Shaping a minibinder against a bacterial DUF4304 domain-containing protein

The surface this binder covers is made mostly of beta strands, with a few loops and the beginning of a helix alongside. It belongs to a bacterial DUF4304 domain-containing protein, and it mixes aromatic and aliphatic side chains with charged ones.

Target sequence: MDFERIRERMAEYLTGQGIDAMCAYPDQRRLRRTGAVAAVSLRACQGGPGGFQDYLGERYDQESGRWQELYGRKMMLTFGLDLYAPQPGGGAEIQTAFDRMVQALRQDGPPGLRLVELSCGETEFDQEAGLYRRSVEAVCQGYLYAVTEGDGAFLDFIVRGERQI

Starting binder, 83 residues long: RLRNGLSEEEVQEILSRRQQEFMEEFRKTKDPKAAERFFEKLEEFAEEFPDYLEELPEVSALFNFFKNMVEIVYPMFKRAAAR

Folding the sequences together gives this model.
Amino acid sequence: MDFERIRERMAEYLTGQGIDAMCAYPDQRRLRRTGAVAAVSLRACQGGPGGFQDYLGERYDQESGRWQELYGRKMMLTFGLDLYAPQPGGGAEIQTAFDRMVQALRQDGPPGLRLVELSCGETEFDQEAGLYRRSVEAVCQGYLYAVTEGDGAFLDFIVRGERQI
Amino acid sequence: RLRNGLSEEEVQEILSRRQQEFMEEFRKTKDPKAAERFFEKLEEFAEEFPDYLEELPEVSALFNFFKNMVEIVYPMFKRAAAR
């Protein structure tokens, strides 16, 4: 999976849950139309050991009729999910969007990721931008797998929210 | 200090392009040696843009993701070569 797709998948998930989201700083036209908007960024990415030498095991692939070896790591991804809203009433709009975001991330989470921790700051008014803002950060986990056949041929990378074995 | 005068966006594009080249080569050839070449490109990036990695979180996160990709496949390459 493409790394840019991770941010886009998060934004798509939040949007589908009723929280307008994009992978960029929102402009004034969008804010006036929708109210609160989440700006999705990726702030950290760290991999941890998935097993001995990253080996996770084997699986039988019914479609190819072959055994496949799985190598992978547990990945910890830190997303920025800062909420922005315009005057007037932006504080209430941010609180409503934040509450919905918490619910969305705790229940299902974006595909391939599981929420570990969610934190936020206080809602502030940014006088230079003319916007209300709340800093939000989500730590999520996923698994990055490389799938190979027993002869060592690499097949693909897969990102999953849980260990595949 | 960002010595090369490139924007964050430009540096992210360099990394993304190197990853795209790796995936295109690998999918075409199915050769784990593509991973070794990509590892070399990541090392070159770290030597060329150390300040971007240190100061810009999204650049560092993107680099770390690609580093994990290659680190997963690199032992498989070494095992296949030993046979």

Every structure and outcome here comes from a structural model, so each is a plausible prediction that no experiment has checked.

The binder lays its fourth helix across the strands, from the target's Ser41 and Arg43 to its Tyr71, while its first helix meets the target's Phe154, Asp156 and Phe157. All mutations are in the binder. Each trial is built on and compared with the current lead, the best design so far, which at first is the starting binder.

Problem 1. The binder's Phe26, in the first helix, rests on the target's Phe154. Its Asn68, in the fourth, hydrogen bonds to the target's Arg73 and touches Met75. What do F26W and N68D do?

Solution. Predicted affinity falls. Trp26 still meets Phe154 and Asp68 forms a salt bridge with Arg73, but the binder loses a salt bridge to the target's Asp156 and a hydrogen bond to its Cys45. The new charge pair may not repay those losses.

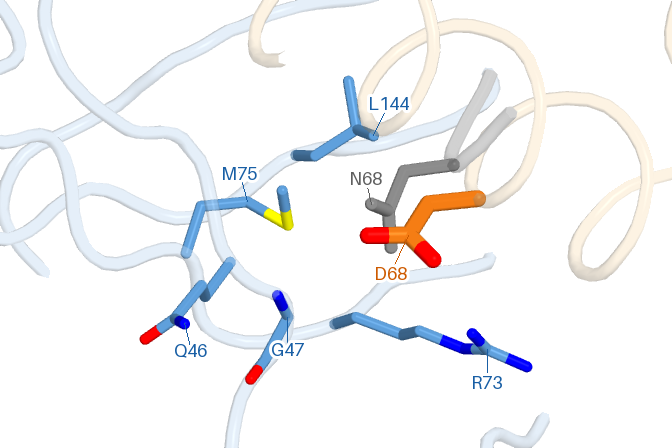
N68D near the target's Arg73 and Met75, with the old side chain gray, the new one orange and target residues blue. Each close-up shows one of several predicted models, with close polar atoms joined by dashes; the text goes by what most predictions agree on, which may be fewer bonds.

Problem 2. Ala61, in the binder's fourth helix, sits against the target's Leu42 and Ala44. What if A61L joins F26Y, which adds a hydroxyl to the ring on the target's Phe154?

Solution. The calculation strongly disfavors the pair. The binder can no longer be placed reliably, so crowding by the larger leucine is only a guess.

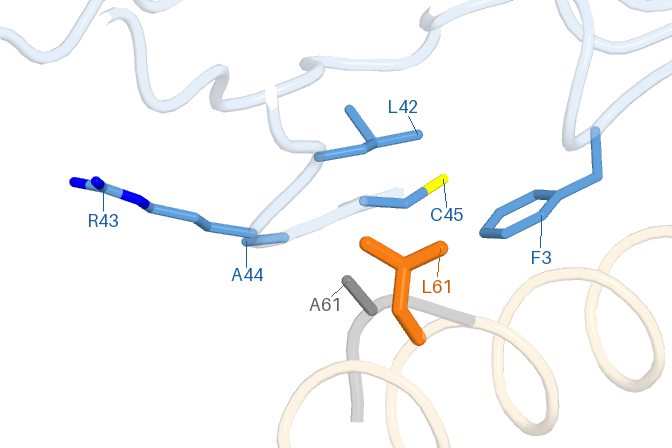
A61L beside the target's Phe3, Leu42 and Ala44.

Problem 3. In the same helix, Asn64 hydrogen bonds to the backbone of the target's Cys45, and Met69 touches the target's Phe157. How do N64L and M69L fare?

Solution. Predicted binding is essentially unchanged, and the current lead stays. Leu69 reaches the target's Phe3 and Leu144 as well as Phe157, while Leu64 gives up the hydrogen bond and only grazes Cys45. Gain and loss may cancel.

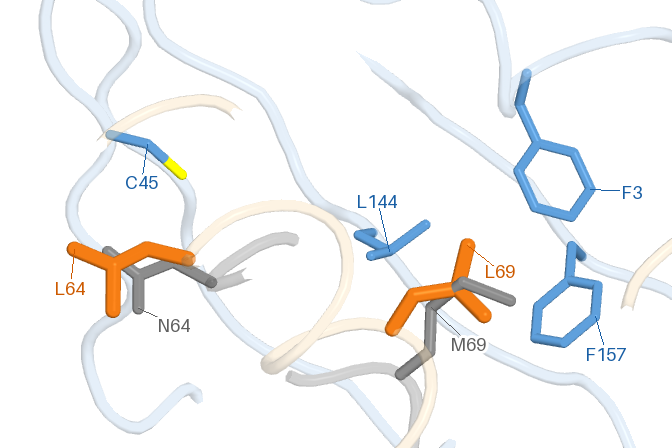
M69L and N64L with the target's Phe3, Cys45, Leu144 and Phe157.

Problem 4. Lys30, in a binder loop, brushes the target's Phe154. Ile72, in the fourth helix, nestles among the target's Tyr71, Gly72, Arg73 and Leu144. What follows from K30W and I72W?

Solution. They are predicted to destabilize the complex. The binder shifts, Trp72 lacks the Tyr71 contact, and Trp30 only skims the target's Leu155 and Asp156. An indole may be too bulky for the place isoleucine fills.

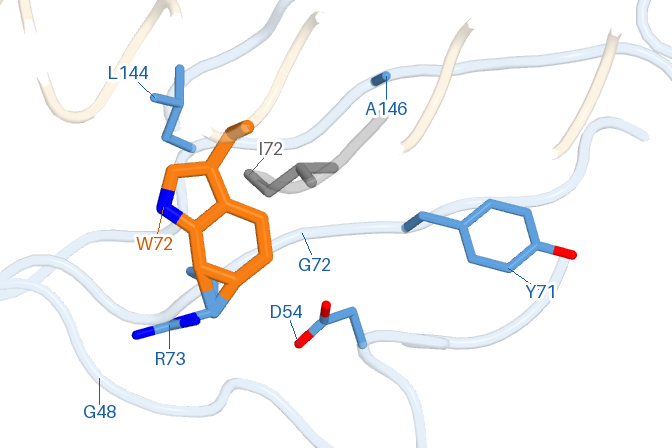
I72W among the target's Tyr71, Gly72, Arg73 and Leu144.

Problem 5. A turn beyond Ile72, the binder's Met76 lies on the target's Tyr71 and Thr148. What happens when I72Y and M76F make both neighbors of Tyr71 aromatic?

Solution. Predicted binding is reduced. No dependable arrangement emerges, so contacts cannot explain the result, though rigid rings may fit here less easily than aliphatic chains.

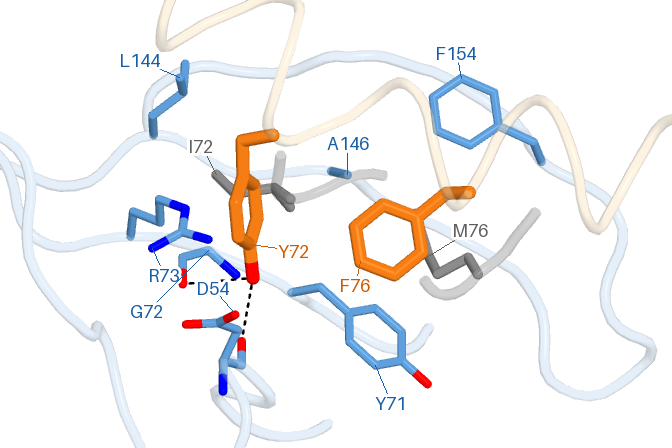
I72Y and M76F near the target's Tyr71, Arg73 and Phe154.

Problem 6. Phe65, in the binder's fourth helix, contacts the target's Phe3, Cys45 and Leu144. How does F65L fare with A61D, at the alanine facing the target's Leu42 and Ala44?

Solution. Predicted affinity falls sharply, and the binder's position becomes uncertain. Burying a carboxylate could be costly, as could removing the ring, but the effects cannot be separated.

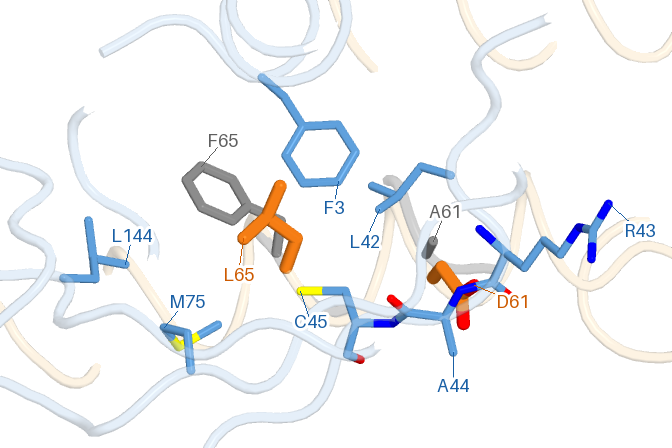
F65L and A61D, laid onto the earlier design's pose, with the target's Phe3, Ala44 and Cys45.

Problem 7. The binder's Phe66, also in the fourth helix, has no lasting contact with the target. What comes of F66A with A61V, again opposite the target's Leu42 and Ala44?

Solution. The calculation has no clear preference, and neither mutation is kept. Val61 adds contacts with the target's Phe3, Arg43 and Cys45. A small branched side chain apparently fits, though touching more need not bring a benefit.

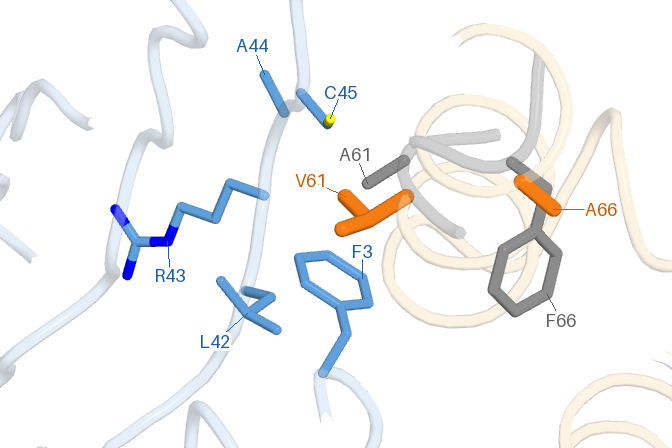
A61V and F66A, with the target's Phe3 and Leu42 through Cys45.

Problem 8. Early in the fourth helix, Pro57 leans on the target's Arg43. What if P57Y accompanies F65S, which replaces the ring against the target's Phe3, Cys45 and Leu144?

Solution. This variant is predicted to destabilize the complex greatly. Its placement is too uncertain to read contacts from. Lost nonpolar packing or an altered start to the helix could be responsible.

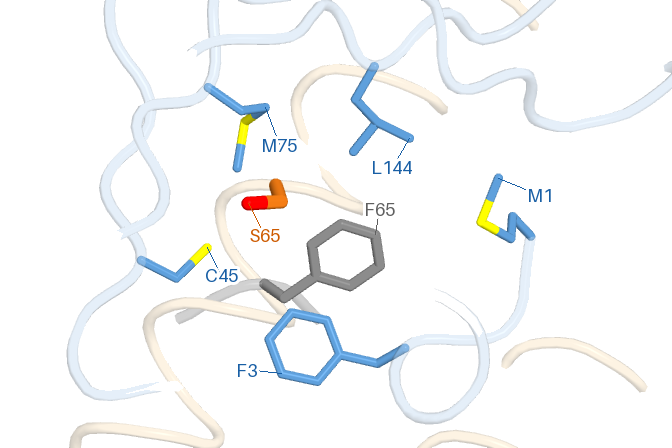
F65S, laid onto the earlier design's pose, near the target's Phe3, Cys45 and Leu144.

Problem 9. K30G removes the loop side chain that brushes the target's Phe154, and I72Y replaces the isoleucine by the target's Tyr71 and Leu144. Which way does the prediction move?

Solution. Predicted binding is greatly reduced, with no trustworthy model of the complex. Each aromatic replacement of Ile72 has lost ground, which suggests a shape restriction, although each came with another mutation.

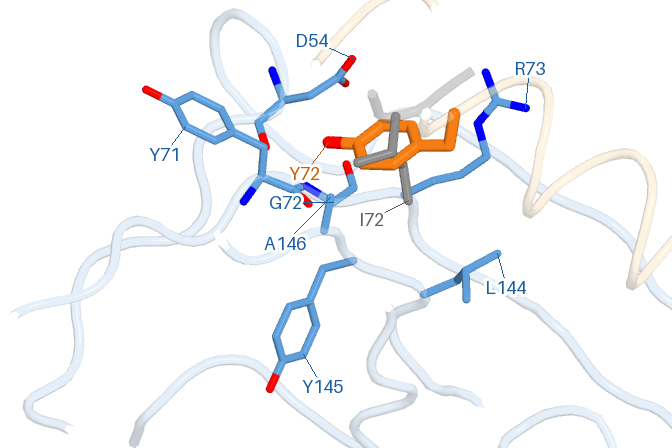
I72Y beside the target's Tyr71, Arg73 and Leu144.

Problem 10. Late in the fourth helix, Arg79 hydrogen bonds to the target's Tyr71, while Met76 touches that ring and the target's Thr148. What do M76H and R79F bring?

Solution. Predicted affinity holds about level, so the starting binder remains the current lead. His76 keeps the Tyr71 contact and hydrogen bonds to the backbone of the target's Gln53, whereas Phe79 finds no consistent partner. The new bond may offset the lost one.

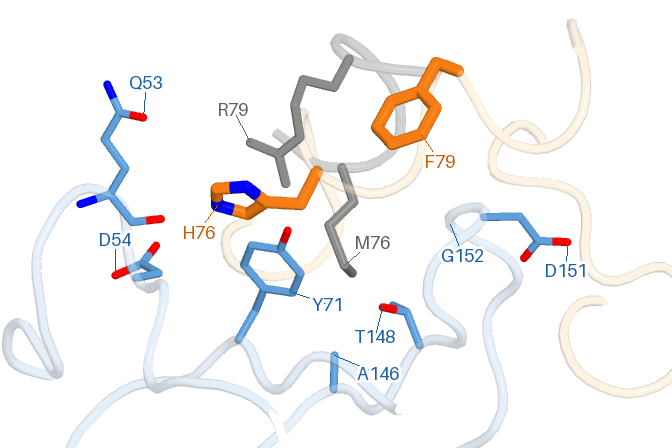
M76H and R79F near the target's Gln53, Tyr71 and Thr148.

Problem 11. The binder's Asn68 hydrogen bonds to the target's Arg73 and touches its Met75. Ala80, late in the same helix, makes no regular contact. What is the effect of N68L and A80I?

Solution. Predicted affinity rises sharply, and this variant becomes the current lead. Leu68 settles against the target's Gly47, Arg73, Met75 and Leu144, and Ile80 reaches its Gly152. Despite the arginine, the site around Leu68 is largely nonpolar, so burying leucine may be worth more than the hydrogen bond. Either mutation, or both, could supply the gain.

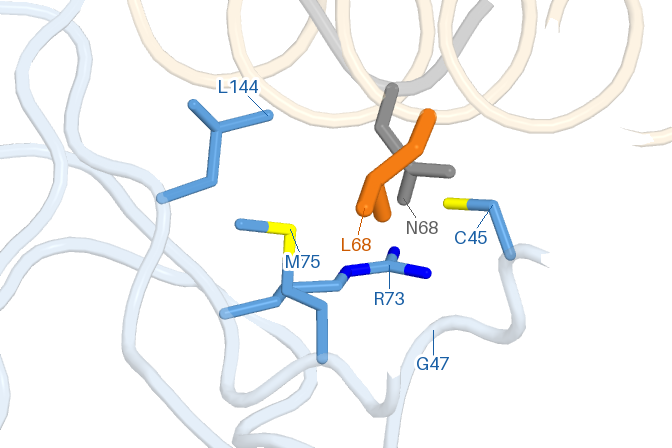
N68L among the target's Gly47, Arg73, Met75 and Leu144.

Problem 12. The binder's Ala61 now touches the target's Phe3, Arg43 and Ala44, and its neighbor Leu62 also meets Phe3. How are A61L and L62F received?

Solution. The calculation disfavors them. Leu61 adds the target's Leu42 and Cys45, but the binder's Pro57 and Asn64 lose their contacts. Extra bulk may push nearby parts of the helix away.

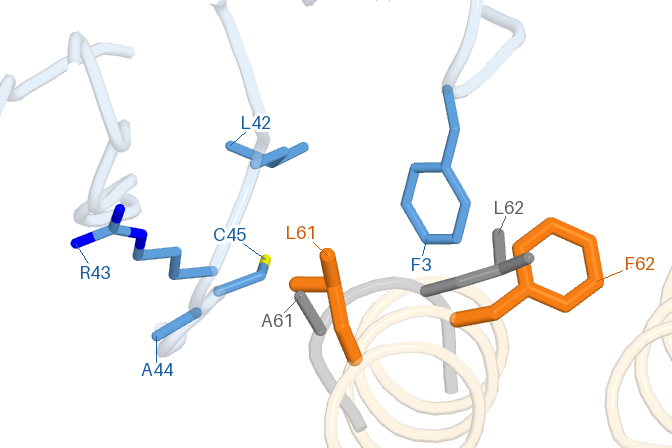
A61L and L62F by the target's Phe3, Arg43 and Cys45.

Problem 13. The binder's Phe65 now spans the target's Asp2, Phe3, Ile6, Cys45, Met75 and Leu144. Farther along the helix, Glu71 forms a salt bridge with the target's Arg73. What do F65S and E71G do?

Solution. Predicted binding is about the same, and the current lead is retained. Ser65 keeps only Phe3 and Cys45, and Gly71 hydrogen bonds to Arg73 through its backbone. New contacts from the binder's Gln19 and Gln20 to the target's Glu4 may compensate, or Leu68 may make the ring less necessary. The contacts do not fully explain this tolerance.

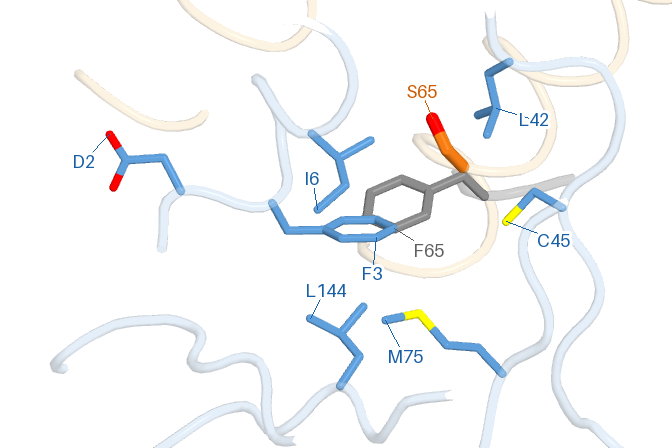
F65S with the target's Phe3, Ile6, Cys45 and Met75.

Problem 14. In the current lead, the loop residue Lys30 touches the target's Gly152, and Leu62 lies against the target's Phe3. What about K30R with L62Q?

Solution. The pair is predicted to stabilize the complex, and both mutations enter the current lead. Arg30 covers the target's Ala153 as well as Gly152, Gln62 keeps Phe3, and the binder's Glu58 gains packing against the target's Ser41. Arginine's broader end may help, and glutamine may suit a partly exposed position, but neither is tested alone.

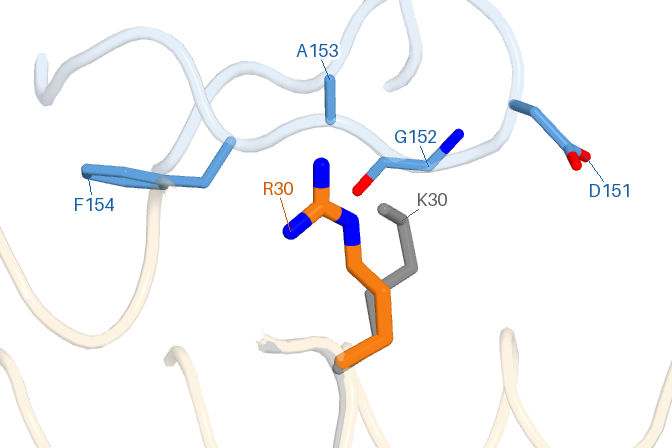
K30R next to the target's Gly152 and Ala153.

Problem 15. In the binder's first helix, Phe22 and Phe26 meet the target's Phe157 and Phe154, respectively. What happens when F22Y and F26Y give each a hydroxyl?

Solution. Predicted affinity falls. Tyr26 stays on Phe154, but Tyr22 no longer holds a contact, and the binder's Arg30 leaves the target's Gly152. Polar tips probably suit this nonpolar patch poorly.

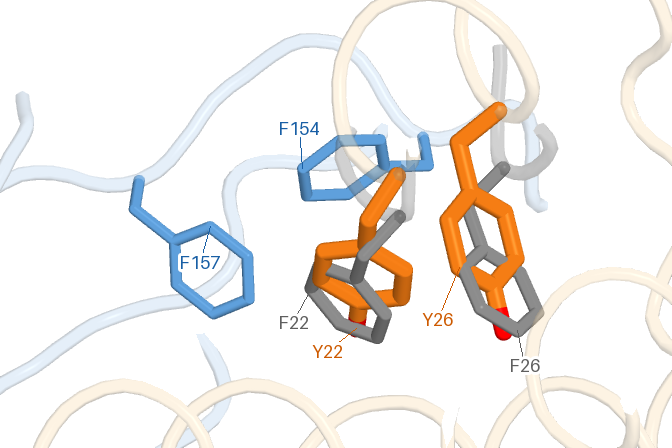
F26Y and F22Y with the target's Phe154 and Phe157.

Problem 16. Met23, also in the first helix, stretches over the target's Phe154, Asp156 and Phe157. How does M23L fare with A61M, at the alanine facing the target's Phe3, Arg43 and Ala44?

Solution. Predicted binding is much reduced. Leu23 loses Asp156, and although Met61 adds the target's Leu42 and Cys45, the binder's Glu58 loses its packing against the target's Ser41. Crowding at position 61 is again plausible, though M23L may share the cost.

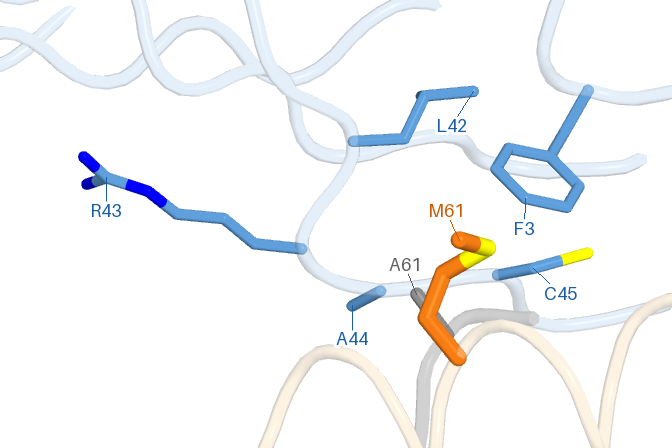
A61M beside the target's Phe3, Leu42 and Cys45.

Problem 17. The binder's Arg30 lies along the target's Gly152 and Ala153, and Glu58, in the fourth helix, hydrogen bonds to the target's Ser41. What results from R30F and E58K?

Solution. Predicted affinity hardly moves, and neither mutation is carried forward. Phe30 keeps only Gly152, and Lys58 touches Ser41 without the hydrogen bond. These positions may be exposed enough to accept varied chemistry.

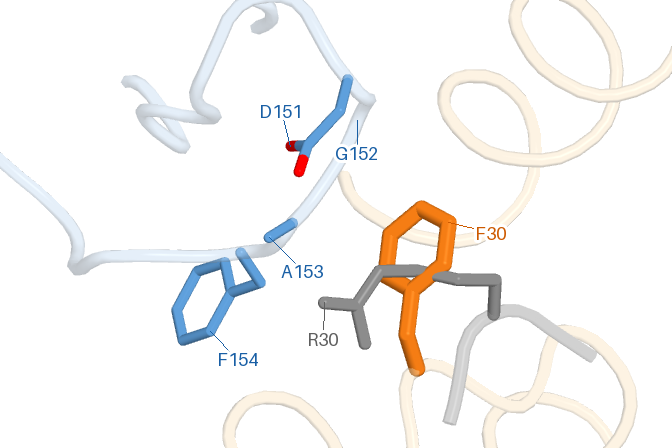
R30F near the target's Gly152 and Ala153.

Problem 18. The binder's terminal Arg83 forms a salt bridge with the target's Glu69, while Phe65 covers the patch around the target's Phe3, Cys45 and Leu144. What do F65I and R83Y do?

Solution. They are disfavored by the calculation. Ile65 retains only Cys45, and Tyr83 has no stable partner. Since serine at position 65 was tolerated in one pairing, lost ring contacts may not be the whole reason; isoleucine's branched shape or the missing salt bridge could matter.

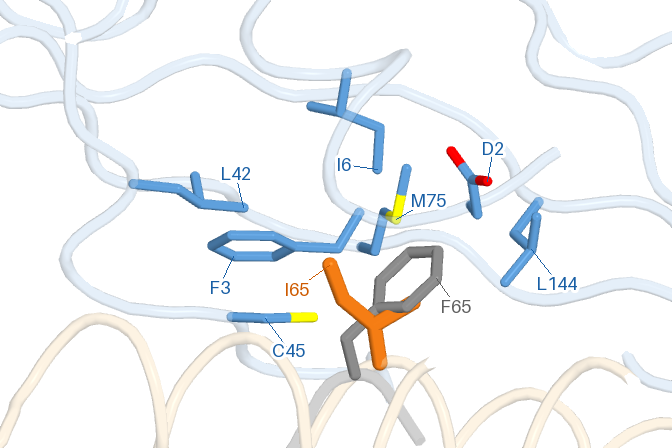
F65I among the target's Phe3, Cys45, Met75 and Leu144.

The best design overall comes from trial 14. It carries K30R, L62Q, N68L and A80I, and its predicted binding is greatly improved over the start.

Final sequence: RLRNGLSEEEVQEILSRRQQEFMEEFRKTRDPKAAERFFEKLEEFAEEFPDYLEELPEVSAQFNFFKLMVEIVYPMFKRIAAR

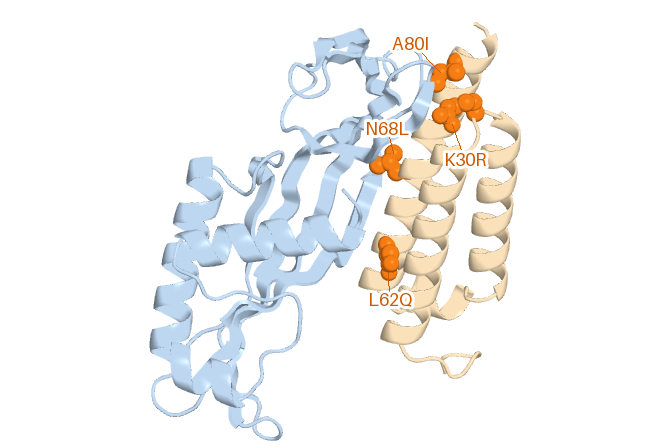
The whole final complex, with the target pale blue, the binder pale orange and the side chains that differ from the start as orange spheres.

What, then, does this target want? The predictions favor a helix with a largely nonpolar face laid across its strands. The binder's Leu68 and Ile72 cover the area around the target's Arg73 and Leu144, Met76 meets the target's Tyr71, and Ile80 extends to its Gly152. Phenylalanine at binder position 65 makes broad contacts and is the safest choice, though one variant manages without it. The binder's Phe22, Met23 and Phe26 supply a second nonpolar patch for the target's Phe154 and Phe157. Toward the edges polar side chains fit, with the binder's Arg30 and Gln62 favored together and its Arg83 paired with the target's Glu69.

Because the mutations come in pairs, lessons about single positions remain inferences. The predictions favor keeping binder position 61 small, as alanine or valine, and avoiding leucine, methionine or aspartate there. They also weigh against aromatic rings at 72, aspartate at 68, and tyrosine or tryptophan in the first helix's nonpolar patch.